Designing a minibinder for a plant dienelactone hydrolase domain

The target comes from a dienelactone hydrolase domain-containing protein of flowering plants. Its site combines a strand, neighboring loops and two helices, which a 64-residue minibinder meets mainly with its first helix and last strand.

Target: MEENGRGKVVLELAKSSEIEAAVLCHPSFVNVDDMKGVKCPISILGAENDHISPPELLKQFEQALSSTSEERHIVKIFPGVAHGWTVRHKADDAAAVKRAQEAHQDMLNWFIQHVKKEHVN

Starting binder: EKLEEAIKKAFKILLEYKGVKSKEYNLNDDYAAKIEKDKDGSILMILYPKKKKGKKFFAVAFDV

Predicted complex (target, then binder):
Amino acid sequence: MEENGRGKVVLELAKSSEIEAAVLCHPSFVNVDDMKGVKCPISILGAENDHISPPELLKQFEQALSSTSEERHIVKIFPGVAHGWTVRHKADDAAAVKRAQEAHQDMLNWFIQHVKKEHVN
Amino acid sequence: EKLEEAIKKAFKILLEYKGVKSKEYNLNDDYAAKIEKDKDGSILMILYPKKKKGKKFFAVAFDV
Repeated sequence: MEENGRGKVVLELAKSSEIEAAVLCHPSFVNVDDMKGVKCPISILGAENDHISPPELLKQFEQALSSTSEERHIVKIFPGVAHGWTVRHKADDAAAVKRAQEAHQDMLNWFIQHVKKEHVN
Repeated sequence: EKLEEAIKKAFKILLEYKGVKSKEYNLNDDYAAKIEKDKDGSILMILYPKKKKGKKFFAVAFDV
């Protein structure tokens, strides 16, 4: 379990300059110190009702990024949603699906913003 | 265009979370995604160009 943090894997890639942009959604097993040395733009999308990565922890991530990285970063807290909302929702709950899609749109915009300058697709 | 299309297709795959498997998904002619789902259900997605001239990846984690 201690090696199942997918967010930490993304952060390791971001620190090694292997990726052009990163997003963390409702991260687990990520510490404030993991933000040090990030070398690509990163967006952190969190849930208001999250006991694993609560808003106050994500704000500490934001402060660490601001003080240790020159890369663009955004930490956004989505109201009225819970841990895992971007992937774990019931198909017949239209409101839950819509809220997950709002996060998906933000991720799309983030990736497009940080690729188009270097990739003329 | 093709990148935006590829990302949208990847998110459609993720909307059916229970059916998501750890493998590479072909997104379009230019892009693919490697998706890894761990024992707890957390997902790592790395999107990359199929022709390696771009050499850079985009990564996102969806933790549970």

All structures and binding effects here are computed, not measured. Each mutant is built on the best design so far, and its mutations carry forward only if predicted binding improves. Mutations and bare position numbers refer to the binder; three-letter residue names refer to the target unless marked otherwise.

1. Problem: Binder Phe58 packs against target Glu20, Ala21, Phe111 and Val115, while positions 43 and 46 only graze the target. What's the likely effect of I43K, I46T and F58L? Solution: Likely no real change. Leucine keeps the Phe111 and Val115 contacts, suggesting a ring is unnecessary there.

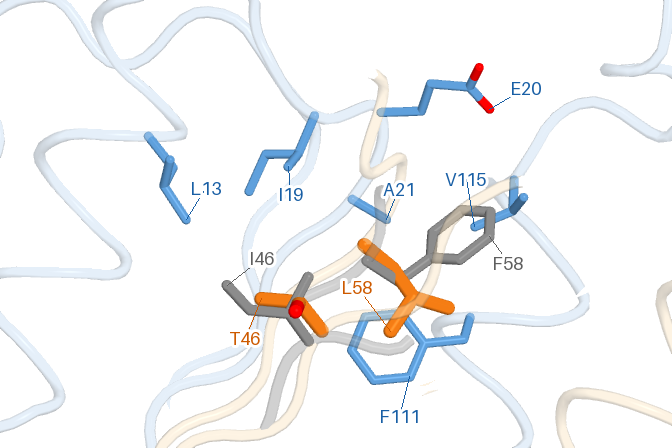
F58L and I46T near target Leu13, Phe111 and Val115, with old side chains gray, new ones orange and target residues blue. Dashes in these pictures mark polar contacts in a single prediction; the text counts only contacts that most of the models share.

2. Problem: Binder Asp63 hydrogen-bonds to the backbone of target Arg6, Gly7 and Ser28; positions 14 and 42 contribute little contact. I'm tempted to drop the L14W, S42M, D63N mutant. Would I miss a better binder? Solution: No, predicted binding declines. Tryptophan reaches Met107 and methionine Arg6, but asparagine loses the Arg6 and Gly7 bonds, a plausible cost.

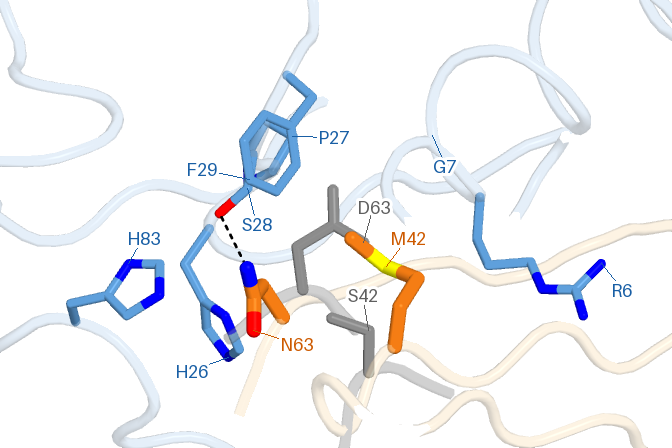
D63N and S42M near target Arg6, Gly7 and Ser28.

3. Problem: Binder Leu3 touches target Ile112 and Val115, Phe58 lies beside Phe111, and Phe62 packs on Cys25, Thr86, Val87 and Met107. May I ask whether L3M, F58L and F62Q are bad news? Solution: No, they're good news in the prediction, and all carry forward. Glutamine hydrogen-bonds to Thr86 and His104, which may suit this partly polar spot, though no mutation is isolated.

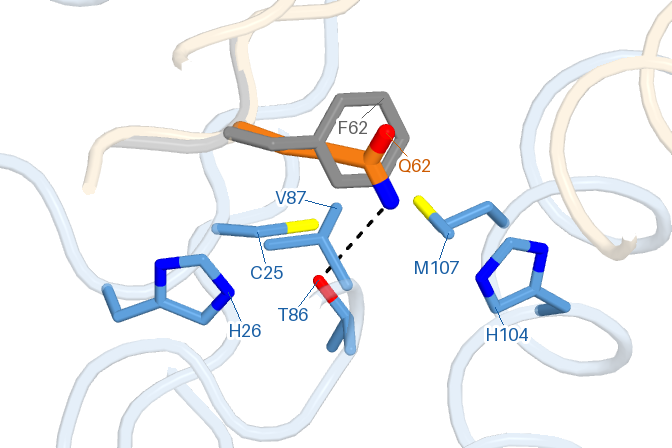
F62Q near target Cys25, Thr86, Val87 and His104.

4. Problem: Binder Ile7 nestles among target Leu108, Phe111, Ile112 and Val115; position 55 has no steady partner. What's the likely effect of I7F and K55Y? Solution: Likely a loss in binding. Tyrosine reaches Glu20, but phenylalanine keeps only Phe111, the binder shifts, and position 57 loses its backbone bonds. The ring may be too bulky.

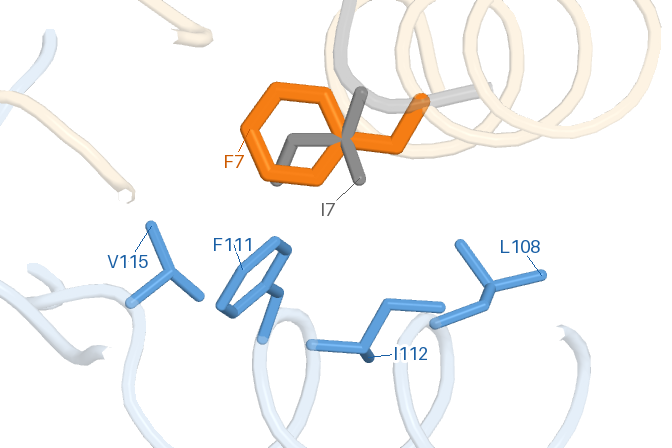
I7F near target Leu108, Phe111, Ile112 and Val115.

5. Problem: Binder Met3 touches target Val115, Lys56 touches Glu20, and Asp63 bonds to the Arg6 and Gly7 backbone. Would dropping M3R, K56P and D63M mean missing a better binder? Solution: No, predicted binding is about the same. Methionine loses aspartate's side-chain bonds but keeps its backbone ones. Arginine's new salt bridge to Glu20 and proline's contact with Ile19 may compensate.

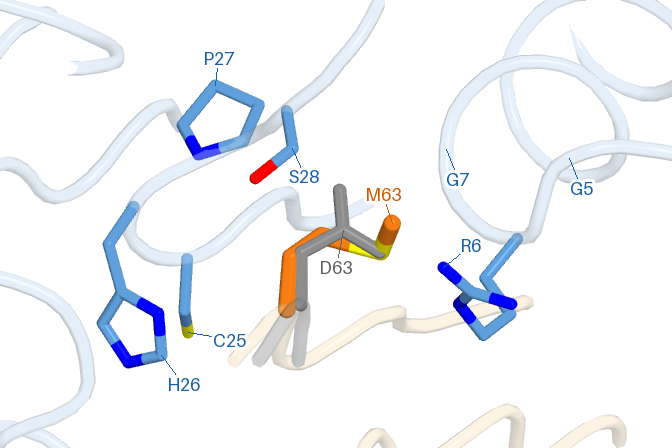
D63M near target Arg6, Gly7, Pro27 and Ser28.

6. Problem: Binder Leu58 packs on target Glu20, Ala21, Phe111 and Val115, and Val64 on Arg88. Are L58P and V64A bad news? Solution: Yes, binding is predicted to weaken. Proline loses Glu20 and Ala21, while alanine trades Arg88 for backbone bonds to Ser28 and His83. Proline generally fits strands poorly, which may matter here.

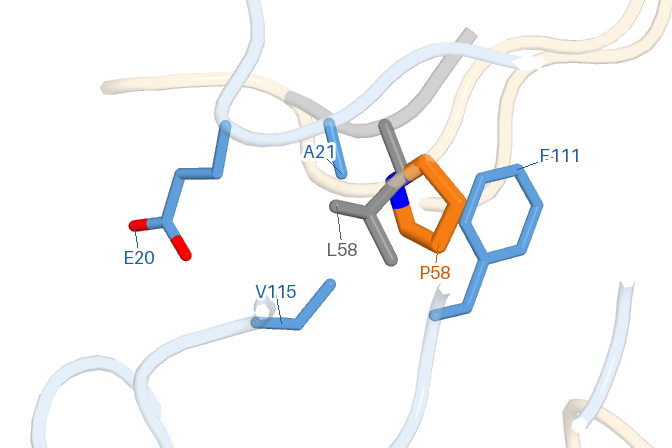
L58P near target Glu20, Ala21, Phe111 and Val115.

7. Problem: Binder Leu15 touches target Gln101 and His104, Gln62 bonds to Thr86 and His104, and Asp63 to the backbone around Arg6. What's the likely effect of L15Y, Q62R and D63E? Solution: Likely a loss. Tyrosine and glutamate preserve their contacts, while arginine loses the Thr86 bond. Such small differences don't clearly explain the decline.

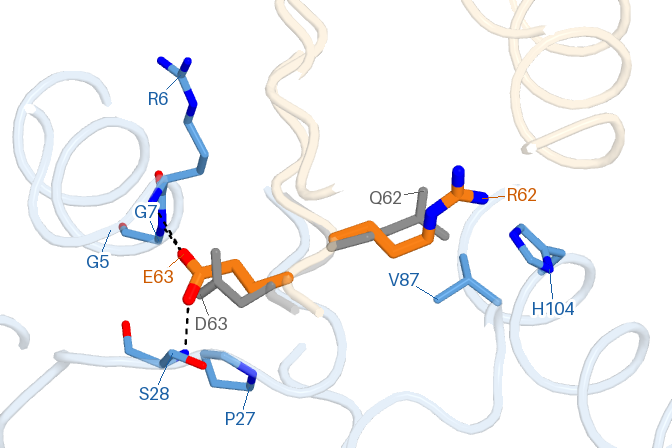
D63E and Q62R near target Arg6, Ser28, Val87 and His104.

8. Problem: Binder Ile43 grazes target Arg6 and Val87, and Gln62 bonds to Thr86 and His104. I'm tempted to drop I43E with Q62M. Would I miss an improvement? Solution: No, modelled binding declines. Glutamate still only grazes the target, and methionine exchanges both bonds for packing on Met107. Backbone bonds to Glu18 and His83 also disappear, so the cost may be spread around.

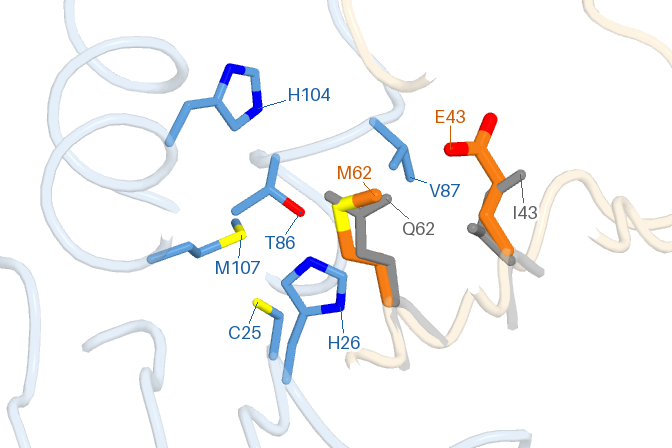
Q62M and I43E with target Thr86, Val87, His104 and Met107.

9. Problem: Binder Met3 rests on target Val115, and Gln62 bonds to Thr86 and His104. May I ask whether M3Y and Q62L are bad news? Solution: No, the prediction is neither good nor bad. Leucine swaps those bonds for Met107 packing, and tyrosine adds a bond to Glu20. Glutamine's bonds appear replaceable, at least in this combination.

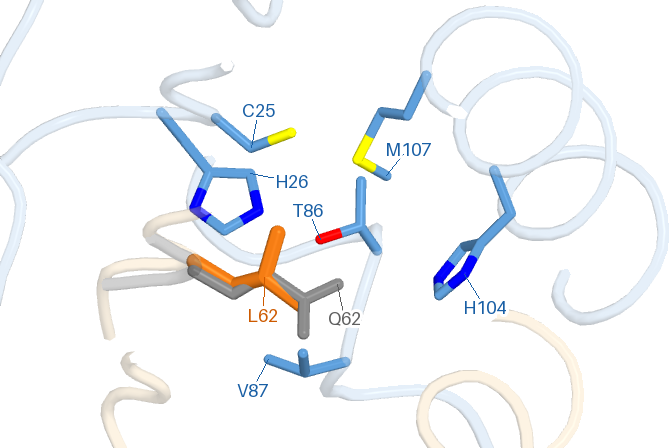
Q62L near target Cys25, Val87 and Met107.

10. Problem: Binder Ala59 pairs with the backbone of target Ala21 and Val23, Val60 touches Phe111, and Asp63 bonds around Arg6 and Cys25. What's the likely effect of A59Q, V60T and D63H? Solution: Likely a large loss. Positions 59 and 63 lose their hydrogen bonds, and threonine now pairs with Val23 and Cys25. The strand seems to slip out of register.

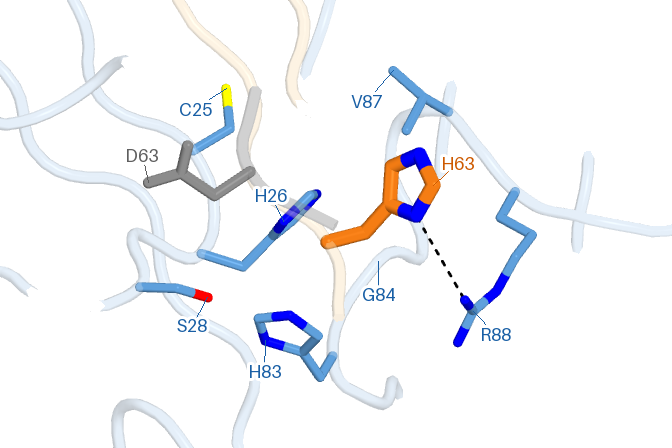
D63H with target Cys25, Ser28, Val87 and Arg88.

11. Problem: Binder Leu15 packs on target Gln101 and His104, Glu36 forms a salt bridge with Arg6, and Asp63 bonds to Arg6's backbone. Would dropping L15A, E36G and D63N mean missing a better binder? Solution: No, predicted binding falls. Alanine hardly reaches His104, the salt bridge vanishes, and asparagine loses bonds to Arg6, Ser28 and His83. Any of these could contribute.

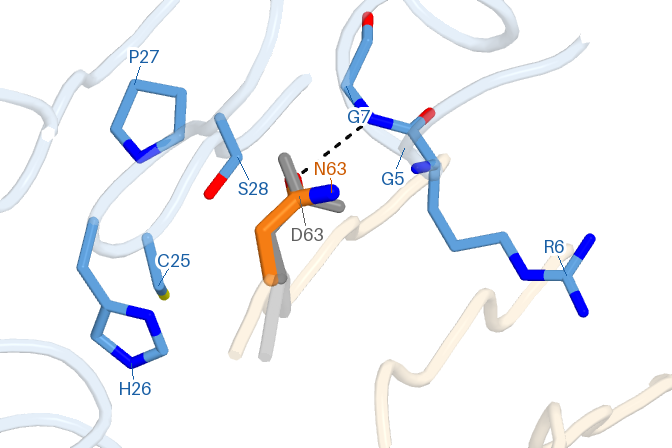
D63N near target Arg6, Gly7 and Ser28.

12. Problem: Binder Phe11 packs on target Met107, Leu108 and Phe111; Phe57 touches Ile19 and pairs with Glu18 and Glu20. Are F11M and F57Q bad news? Solution: No, predicted binding hardly moves. Methionine covers the same patch, and glutamine loses Ile19 but keeps the backbone pairing, so neither ring seems essential.

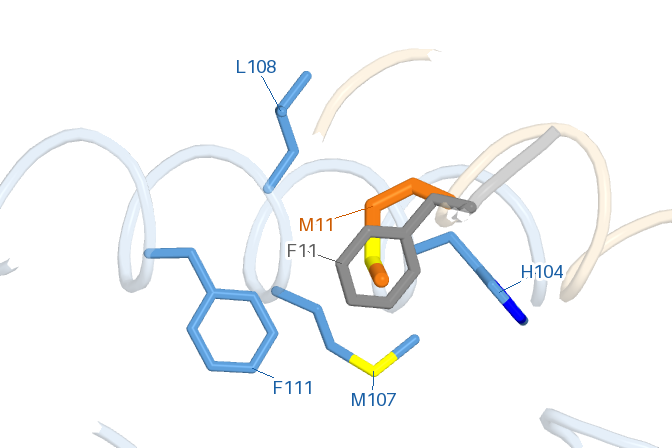
F11M near target Met107, Leu108 and Phe111.

13. Problem: Binder Ala59 touches target Val10, Gln62 bonds to Thr86 and His104, and Asp63 to the backbone around Arg6. What's the likely effect of A59M, Q62L and D63A? Solution: Likely a loss. Methionine adds Leu13 and Ile19 and leucine adds Met107, but this packing apparently cannot repay the side-chain bonds lost at 62 and 63.

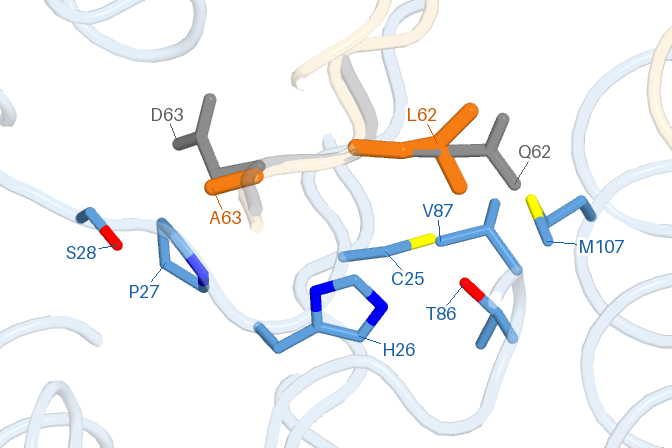
D63A and Q62L near target Cys25, Ser28, Thr86 and Met107.

14. Problem: Binder Met3 touches target Val115, while Ala59 and Asp63 pair with the target strand. I'm tempted to drop M3F, A59W and D63L. Would I miss a better binder? Solution: No, computed binding declines. Phenylalanine adds Phe111, but the binder shifts: tryptophan lies against Met107 and Phe111, leucine moves toward Arg88, and both lose their pairing. Tryptophan probably cannot fit alanine's place.

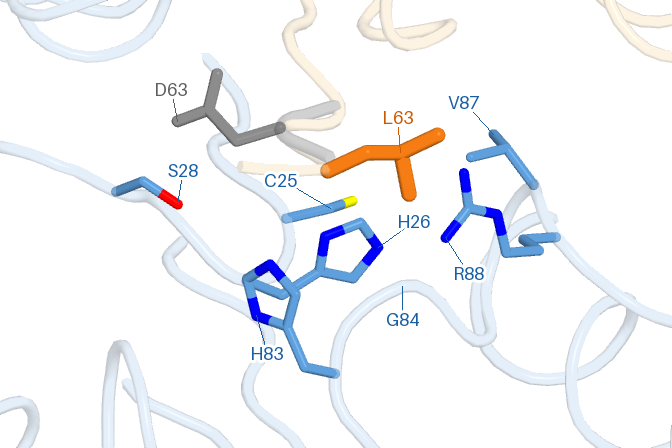
D63L with target Cys25, Gly84, Val87 and Arg88.

15. Problem: Binder Phe11 covers target Met107, Leu108 and Phe111, Lys55 has no steady partner, and Phe57 contacts Glu18, Ile19 and Glu20. May I ask whether F11M, K55E and F57L are bad news? Solution: No, they're predicted good news, and all carry forward. The contacts don't explain why: methionine keeps the same partners, leucine retains only the Glu20 bond, and glutamate approaches the like-charged Glu118.

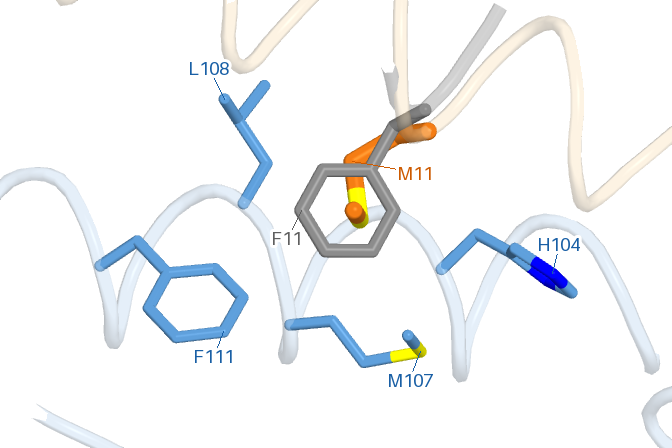
F11M beside target His104, Met107, Leu108 and Phe111.

16. Problem: Binder Leu44 packs on target Arg6 and Val9, and Lys56 on Ile19. What's the likely effect of L44M and K56I? Solution: Likely a gain, and both carry forward. Methionine adds Val10 and isoleucine adds Leu13. Together they probably cover this hydrophobic helix face more fully.

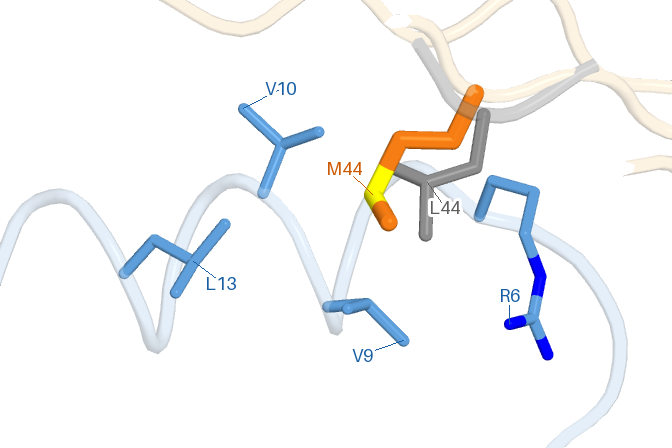
L44M near target Arg6, Val9, Val10 and Leu13.

17. Problem: Binder Glu4 touches target Ile112, Ile43 packs on Val87, and Val64's backbone bonds to Ser28 and His83. Would dropping E4K, I43P and V64T mean missing a better binder? Solution: No, predicted binding falls sharply. Lysine keeps Ile112 and threonine trades its Ser28 bond for one to Arg88, but proline hardly touches Val87. It may distort its strand, since contacts with Gly5, Gln101 and His104 elsewhere also fade.

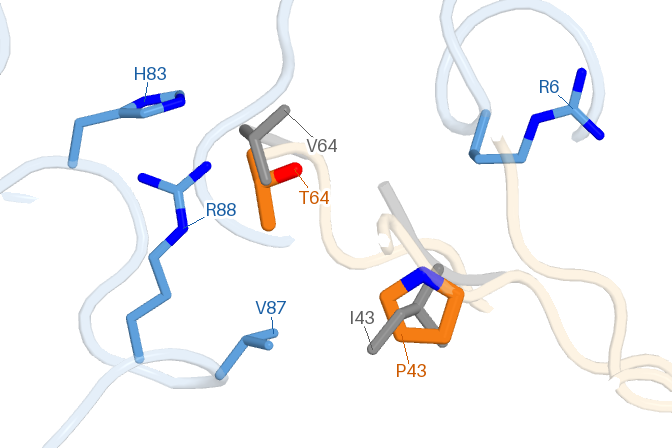
V64T and I43P near target Arg6, His83, Val87 and Arg88.

18. Problem: Binder Leu14 packs on target His104, Lys52 has no steady partner, and Asp63 bonds around Arg6 and Cys25. Are L14I, K52R and D63L bad news? Solution: Yes, very bad news in the prediction. Isoleucine loses His104, arginine finds no partner, and leucine keeps only the His26 bond. Losing both side-chain and strand bonds at 63 is a plausible cause.

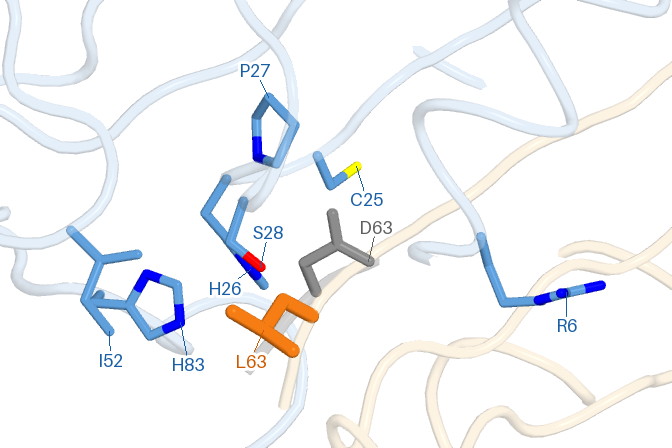
D63L near target Arg6, Cys25, His26 and His83.

The best design overall is mutant 16, carrying L3M, F11M, L44M, K55E, K56I, F57L, F58L and F62Q. It has a confidently modelled interface and is predicted to bind far better than the start.

Final binder: EKMEEAIKKAMKILLEYKGVKSKEYNLNDDYAAKIEKDKDGSIMMILYPKKKKGEILLAVAQDV

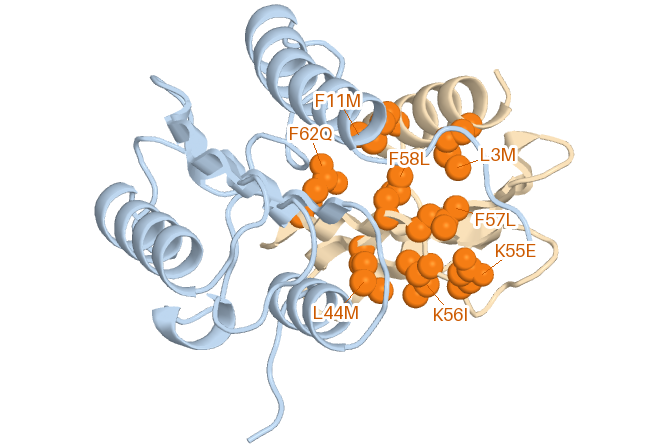
The final complex, with the target pale blue, the binder pale orange and side chains changed from the start as orange spheres.

What does this target want? Mutations always came in groups, so individual preferences are inferences. The predictions favor a strand whose positions 57, 59, 61 and 63 pair with target Glu20 through Cys25, with small alanine at 59. Aspartate suits 63, where it bonds to the backbone of Arg6, Gly7 and Ser28; only one mutant replacing it holds level. Glutamine suits 62, though leucine can be tolerated.

Around that strand, the predictions favor nonaromatic hydrophobic side chains: binder Ile7, Met11 and Leu58 against the target's Phe111 patch, Leu14 and Leu15 by His104, and Met44 and Ile56 along Val9, Val10 and Leu13. Acidic side chains at 36 and 38 complement Arg6. They disfavor proline at strand positions 43 and 58, extra bulk at 7 and 59, and combinations that pull the last strand out of register.